The target is primosomal replication protein N.

Target sequence: MNRVDLIAHVEEISPLRYTPSGLPVVEFRLIHESETEEAGIVRKVRLNLKSIAVGILAEKLIRQPLHTSLLFSGFLASGKNSKSVIFHIHSYQTVS

Starting antibody Fv, numbered sequentially along each chain: VH: QVQLQQSGPELEKPGASVKISCKASGYTDDNFAFNWVKQSHGKSLEWIGLIDYATGETSYNQKFRGKATLTVDKSSSTAYMDLLSLTSEDSAVYFCAREDIFDTKFDYWGSGTPVTVSS VL: DIELTQSPAIMSASPGEKVTMTCSASSSNSYIHWYQQKSGTSPKRWIYDVSKLESGVPGRFSGSGSGNSYSLTISSVEAEDDATYYCQQGRQLPATFGSGTKVEIK

The predicted pose of the binder on its target:
Amino acid sequence: MNRVDLIAHVEEISPLRYTPSGLPVVEFRLIHESETEEAGIVRKVRLNLKSIAVGILAEKLIRQPLHTSLLFSGFLASGKNSKSVIFHIHSYQTVS
Amino acid sequence: QVQLQQSGPELEKPGASVKISCKASGYTDDNFAFNWVKQSHGKSLEWIGLIDYATGETSYNQKFRGKATLTVDKSSSTAYMDLLSLTSEDSAVYFCAREDIFDTKFDYWGSGTPVTVSS
Amino acid sequence: DIELTQSPAIMSASPGEKVTMTCSASSSNSYIHWYQQKSGTSPKRWIYDVSKLESGVPGRFSGSGSGNSYSLTISSVEAEDDATYYCQQGRQLPATFGSGTKVEIK
Repeated sequence: MNRVDLIAHVEEISPLRYTPSGLPVVEFRLIHESETEEAGIVRKVRLNLKSIAVGILAEKLIRQPLHTSLLFSGFLASGKNSKSVIFHIHSYQTVS
Repeated sequence: QVQLQQSGPELEKPGASVKISCKASGYTDDNFAFNWVKQSHGKSLEWIGLIDYATGETSYNQKFRGKATLTVDKSSSTAYMDLLSLTSEDSAVYFCAREDIFDTKFDYWGSGTPVTVSS
Repeated sequence: DIELTQSPAIMSASPGEKVTMTCSASSSNSYIHWYQQKSGTSPKRWIYDVSKLESGVPGRFSGSGSGNSYSLTISSVEAEDDATYYCQQGRQLPATFGSGTKVEIK
């Protein structure tokens, strides 16, 4: 199982680009902030997560206002450098 | 280095179906898409569609909707294309091609699978 | 769909000659790629994003153009350049290809 749901906002978003065939791709940064309990202690969490969207989702996301909190769903994978992690989103929705 | 090995030539009768394969090797991550391209004798290249290897999501050329179906099997690192209801117009060489999502400088092609539909 | 029109369909050249082929797009496009295909082989991307040469492509090849009009030029052809060259647009799905320019080297 490799499924991640994350409430975050888009901080930085690249211009839309295309693969050789014309598949749209956008890279962006997600900022997540929350508080959680770990070992009985409340910890503040800030996450800056490199993310990617492809296809129709990429075209939708480039029109999304920056700094709006959304619920992103997707999976985590290694980048080309085995030390980096990329969040591949397959959907997002408003937080209500 | 990335290599794509396609299945061998197919000889079929009208109305039959065929499933051709494209096995990828030499890659280090799943951030790529398989594309399928048709080349009829004496004609240009026609893009059939693509499948995202990581998600299995597809995008088809409208001309090939209902004709071609694209799938992947991640356990064998293989992409498949099913061609349905073959006619003589489906006789062609079918190429698979791989494109990276992040590094769009690289474009890898298989050697092609000839499909001949006899009347 | 974005249509690509290549010209000429076929051309002959002697070694050392300069050749130029064209690709016209039905809408403005900055994502033109060029493929080389030799008989009996798969296409091989040769030039990408209008003017960028793939690794290993000889410097005698160049790509240029803007808007709706693009070209591939070989400054001084060699026998190994005998092939068919296809332009392809990568701006919009479905991907589309030109009909090709066959270059025959005498």

Every structure and outcome here is a computed prediction, and none rests on a binding measurement.

## Variant 1: VH L50Y

VH Leu50, in CDR-H2, rests against target Leu23. Does L50Y sacrifice binding strength?

Yes, a large loss is predicted. The variant cannot be placed reliably on the target, perhaps because a tyrosine ring crowds a spot suited to leucine. The starting design remains the current lead.

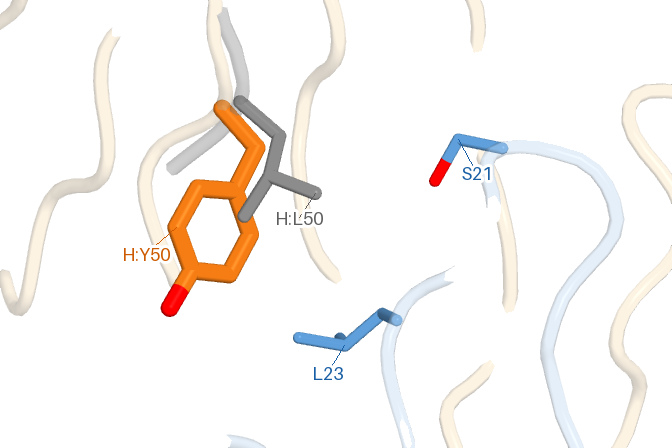
VH L50Y overlaid on the earlier pose, with the old side chain gray, the new one orange, and target Ser21 and Leu23 blue. Dashes in these pictures mark polar contacts in a single prediction; the discussion ignores those that don't recur across predictions.

## Variant 2: VH A54W

VH Ala54, in CDR-H2, only grazes target Phe75. Does A54W retain, exceed or fall short of the current lead's binding?

It retains about the same predicted binding. Tryptophan settles against Phe75, but the added aromatic contact apparently brings no net benefit, and alanine stays.

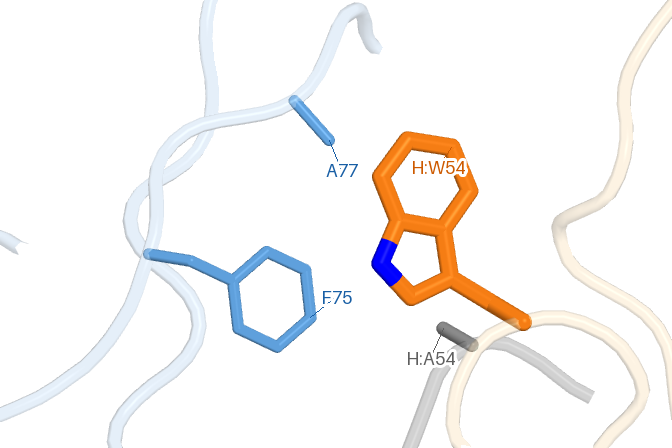
VH A54W beside target Phe75 and Ala77.

## Variant 3: VL Y31A

VL Tyr31, in CDR-L1, lies against target Tyr18. After Y31A, does the antibody bind more or less avidly?

Far less avidly, by prediction, and no dependable complex emerges. A methyl group probably cannot replace the broad contact between two tyrosines.

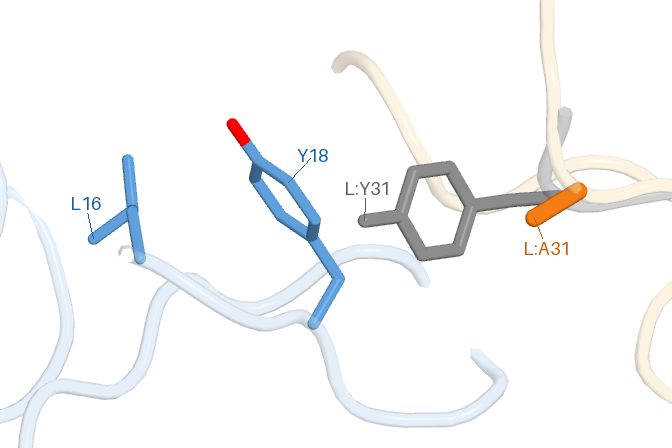
VL Y31A overlaid on the earlier pose, near target Leu16 and Tyr18.

## Variant 4: VL R91Y

VL Arg91, in CDR-L3, both packs against target Tyr18 and hydrogen-bonds to it. Can R91Y be made without losing binding?

No, binding is expected to drop. Tyrosine keeps the packing but loses the hydrogen bond, suggesting that arginine's polar contact matters.

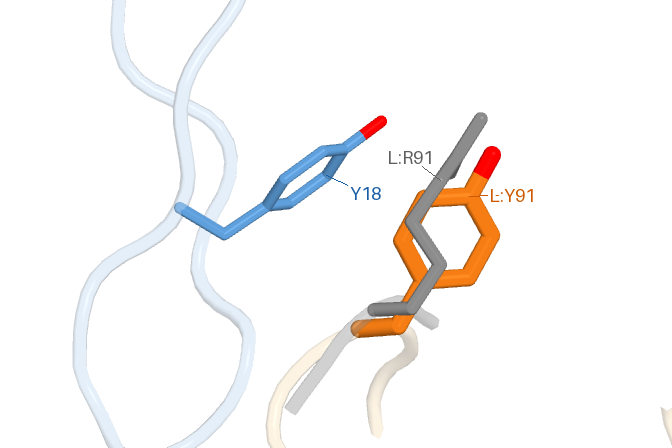
VL R91Y beside target Tyr18.

## Variant 5: VH F102Y

VH Phe102, in CDR-H3, contacts target Glu27, Ile52 and Ile86. Will F102Y let the antibody engage more strongly?

Yes, predicted binding improves, and this variant becomes the current lead. Tyrosine packs against target Ile52, Gly79, Lys80, Ile86 and His88, and hydrogen-bonds to His88 and the backbone of target Ser78. The added hydroxyl plausibly anchors the ring, outweighing two losses elsewhere: the bond from VH Asn31 to target His88, and the contact of VH Ile101 with target Val25.

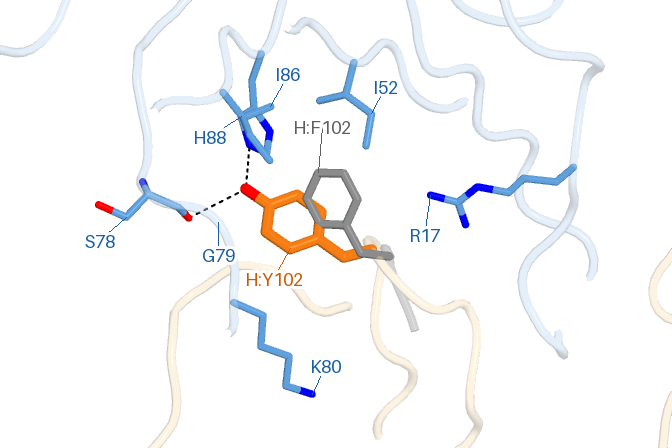
VH F102Y among target Arg17, Ile52, Ser78, Gly79, Lys80, Ile86 and His88.

## Variant 6: VH N35L

VH Asn35, in CDR-H1, hydrogen-bonds to Ser21 in a target loop. With N35L, would the antibody hold on more firmly?

No, it is predicted to hold far less firmly. Leucine touches Ser21, but the antibody sits differently. The likely cause is that leucine, though similar in size, offers the serine no hydrogen-bonding partner.

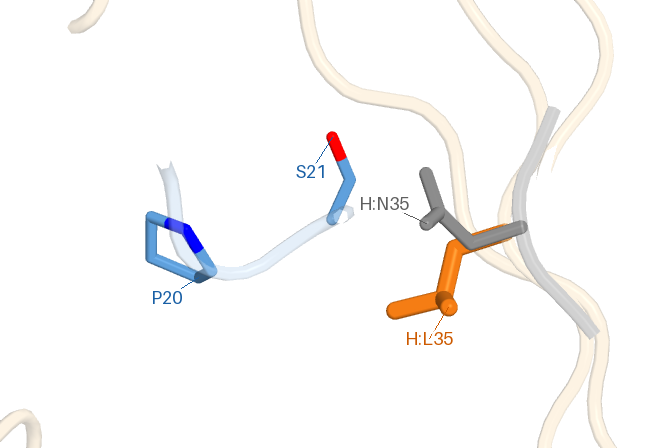
VH N35L near target Pro20 and Ser21, with the old binder overlaid on the new pose.

## Variant 7: VH I101G

VH Ile101, in CDR-H3, hydrogen-bonds through its backbone to target Arg17. Does I101G cost binding strength?

Yes, the computed cost is large, and the binding mode becomes uncertain. Glycine still has the backbone groups, so isoleucine probably contributes by filling space or restraining the loop.

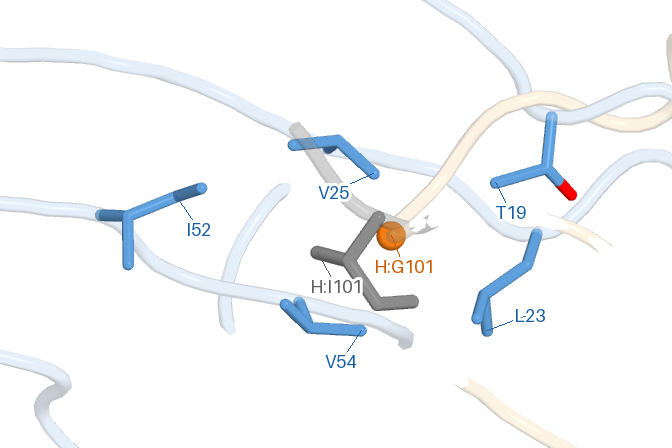
VH I101G overlaid on the earlier pose, near target Thr19, Leu23, Val25, Ile52 and Val54.

## Variant 8: VL G90Y

VL Gly90, in CDR-L3, skims the target from Tyr18 to Gly22. Does G90Y match, exceed or fall short of the current lead?

Its predicted binding falls far short, with no trustworthy placement. The target loop seems to pass too close to leave room for a ring.

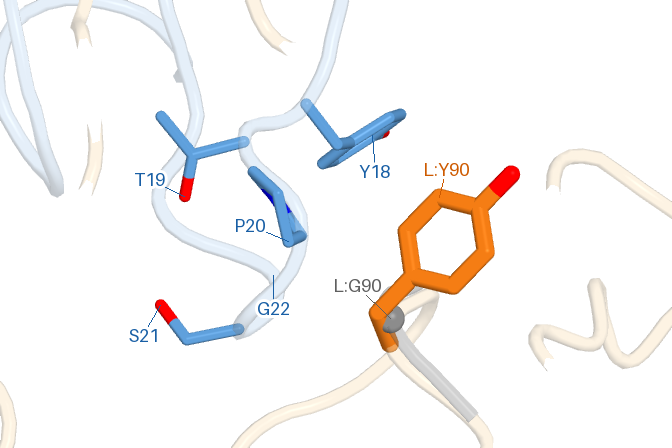
VL G90Y overlaid on the earlier pose, along target Tyr18 through Gly22.

## Variant 9: VH E99S

VH Glu99, in CDR-H3, packs against target Thr19 and Pro20, and hydrogen-bonds to target Thr19 and Ser21, including the serine's backbone. Is binding more or less avid after E99S?

Less avid, the prediction suggests. The pose changes, and serine merely brushes Pro20. It is probably too short to reproduce the carboxylate's hydrogen bonds.

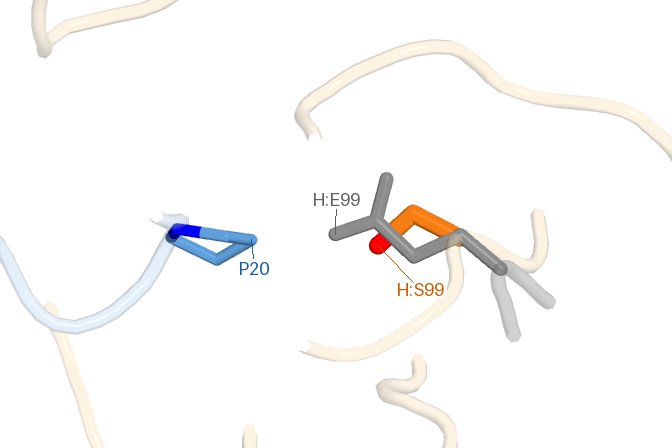
VH E99S near target Pro20, with the old binder overlaid on the new pose.

## Variant 10: VH E99H

E99H puts a ring in place of the same VH glutamate, which contacts target Thr19, Pro20 and Ser21. Can this mutation be made without weakening binding?

No, predicted binding drops sharply, and no convincing complex forms. Histidine can make hydrogen bonds, but this site appears to need glutamate's particular reach and paired acceptor oxygens.

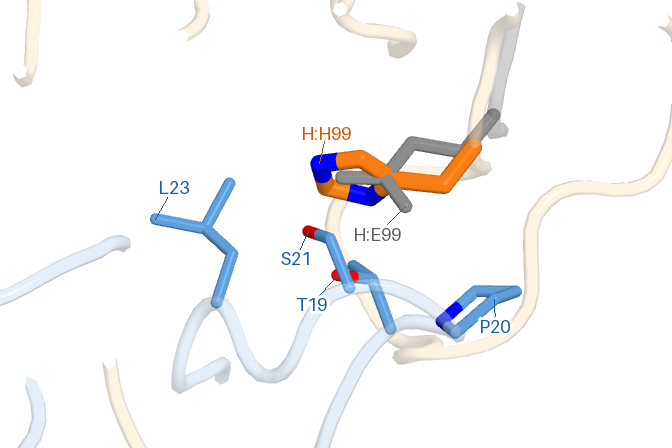
VH E99H overlaid on the earlier pose, near target Thr19, Pro20, Ser21 and Leu23.

## Variant 11: VL A95N

VL Ala95, in CDR-L3, sits against target Ser21. Will A95N make the antibody engage more strongly?

No, modelled binding is much weaker, and the pose is unresolved. Although asparagine could in principle bond to serine, the space may fit only a small side chain.

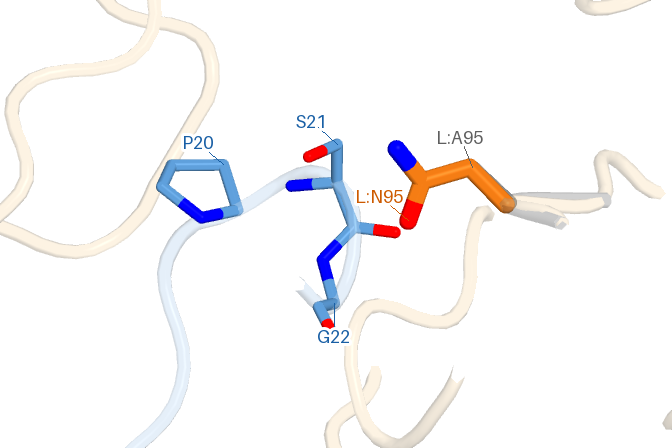
VL A95N overlaid on the earlier pose, near target Pro20, Ser21 and Gly22.

## Variant 12: VH D107I

VH Asp107, in CDR-H3, has no consistent contact with the target. Would D107I give a firmer hold?

Yes, a firmer hold is predicted, and D107I joins F102Y in the current lead. Isoleucine packs against target Pro20. VH Ile101 regains target Val25 but loses its backbone bond to target Arg17, while VH Thr104 now bonds to Arg17 and touches Val25. The gain may come from nonpolar contact with the proline, from this loop adjustment, or from both.

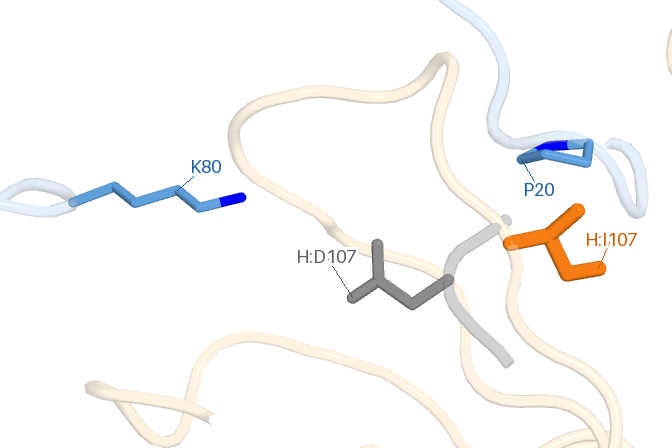
VH D107I with target Pro20 and Lys80.

## Variant 13: VH K105A

VH Lys105, in CDR-H3, makes only glancing contact with target Pro20. Does K105A sacrifice binding strength?

Yes, the predicted loss is severe, and no reliable pose is found. So slight a contact does not explain this, although lysine might support the loop's shape.

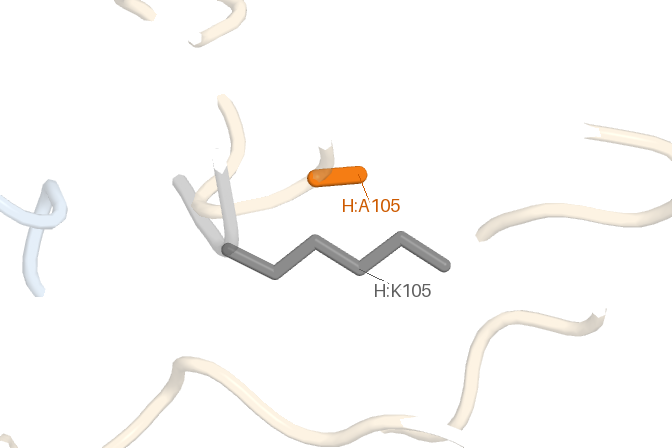
VH K105A, with no target residue close enough to draw.

## Variant 14: VH I101F

VH Ile101 now rests on target Val25. Does I101F retain, exceed or fall short of the current lead's binding?

It falls far short in the prediction. Phenylalanine reaches target Leu23, Val25 and Val54, but VH Tyr102 loses its bond to the target Ser78 backbone and its packing against target Gly79 and Lys80. The ring seems to gain contacts at its neighbour's expense. Together with I101G, this points to a need for intermediate bulk.

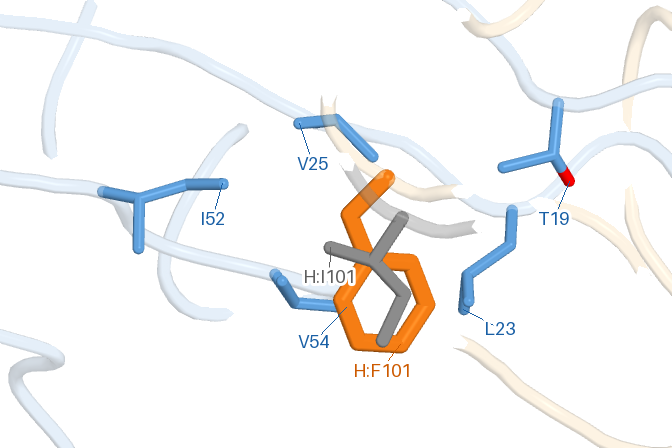
VH I101F among target Thr19, Leu23, Val25, Ile52 and Val54.

## Variant 15: VH D29Y

VH Asp29, in CDR-H1, has no lasting target contact. After D29Y, does the antibody bind more or less avidly?

Much less avidly, as computed. Tyrosine makes no stable contact either, and VH Thr104 loses its packing against target Tyr18. The contacts leave the size of the drop unexplained.

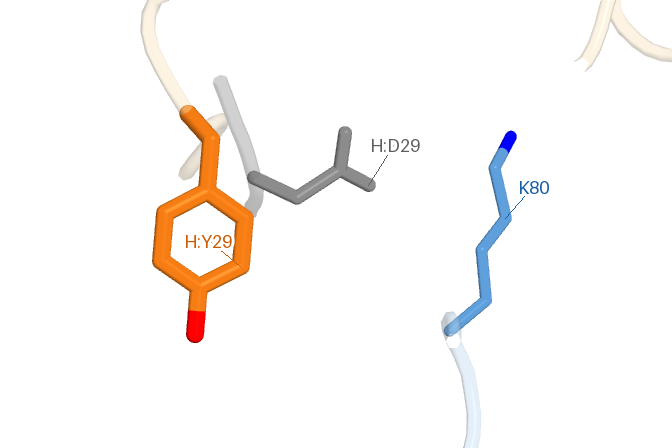
VH D29Y with target Lys80.

## Variant 16: VH F106D

VH Phe106, in CDR-H3, lightly brushes target Pro20. Can F106D be made without losing binding?

Yes, binding is expected to hold steady. Aspartate forms a salt bridge with target Lys80, which VH Asp100 now also touches. The cost of desolvating charges or losing the ring may offset these gains, and the mutation is not carried forward.

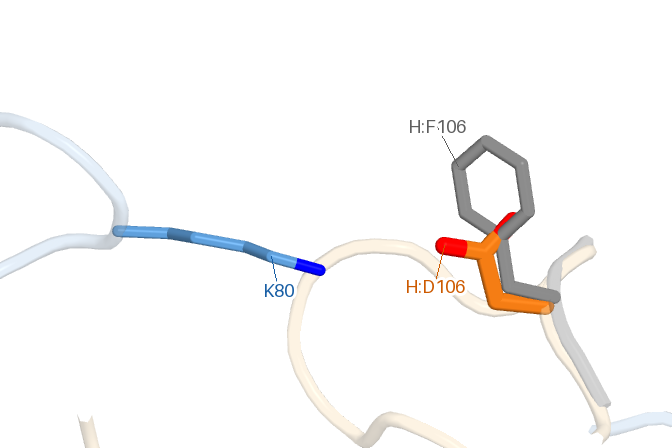
VH F106D beside target Lys80.

## Variant 17: VL Q88V

VL Gln88, in CDR-L3, hydrogen-bonds to the backbone of target Pro20. Will Q88V strengthen engagement?

No, predicted binding is far weaker, with no credible pose. Valine is shorter and cannot donate that bond, which probably helps position the target loop.

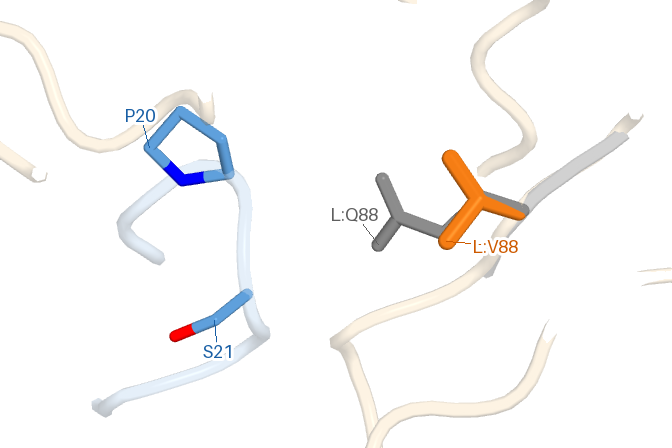
VL Q88V overlaid on the earlier pose, near target Pro20 and Ser21.

## What the predictions favor

The best design carries VH F102Y/D107I and is predicted to bind far better than the starting Fv, with a confidently modelled interface.

Final sequence: VH: QVQLQQSGPELEKPGASVKISCKASGYTDDNFAFNWVKQSHGKSLEWIGLIDYATGETSYNQKFRGKATLTVDKSSSTAYMDLLSLTSEDSAVYFCAREDIYDTKFIYWGSGTPVTVSS VL: DIELTQSPAIMSASPGEKVTMTCSASSSNSYIHWYQQKSGTSPKRWIYDVSKLESGVPGRFSGSGSGNSYSLTISSVEAEDDATYYCQQGRQLPATFGSGTKVEIK

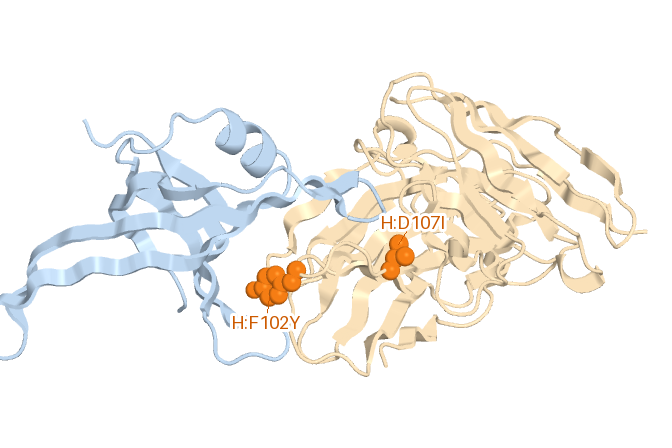
The final complex, with the target pale blue, the binder pale orange and the VH F102Y/D107I side chains as orange spheres.

The predictions favor a close, polar fit around target Thr19, Pro20 and Ser21. VH Glu99, VH Asn35 and VL Gln88 supply hydrogen bonds there, as does the untested VL His33, while VL Gly90 and Ala95 are best kept small. Target Tyr18 is best served by aromatic VL Tyr31 and hydrogen-bonding VL Arg91.

Medium-sized aliphatic side chains are favored at VH positions 50, 101 and 107, facing target Leu23, Val25 and Pro20 respectively. At VH position 102, tyrosine combines packing with bonds to target Ser78 and His88.

The predictions argue against crowding the target loop, removing its polar partners, or assuming that VH Asp29 and Lys105 are free to change because they make little contact. An added aromatic contact or salt bridge need not improve predicted binding, and extra bulk that disturbs VH Tyr102 is best avoided.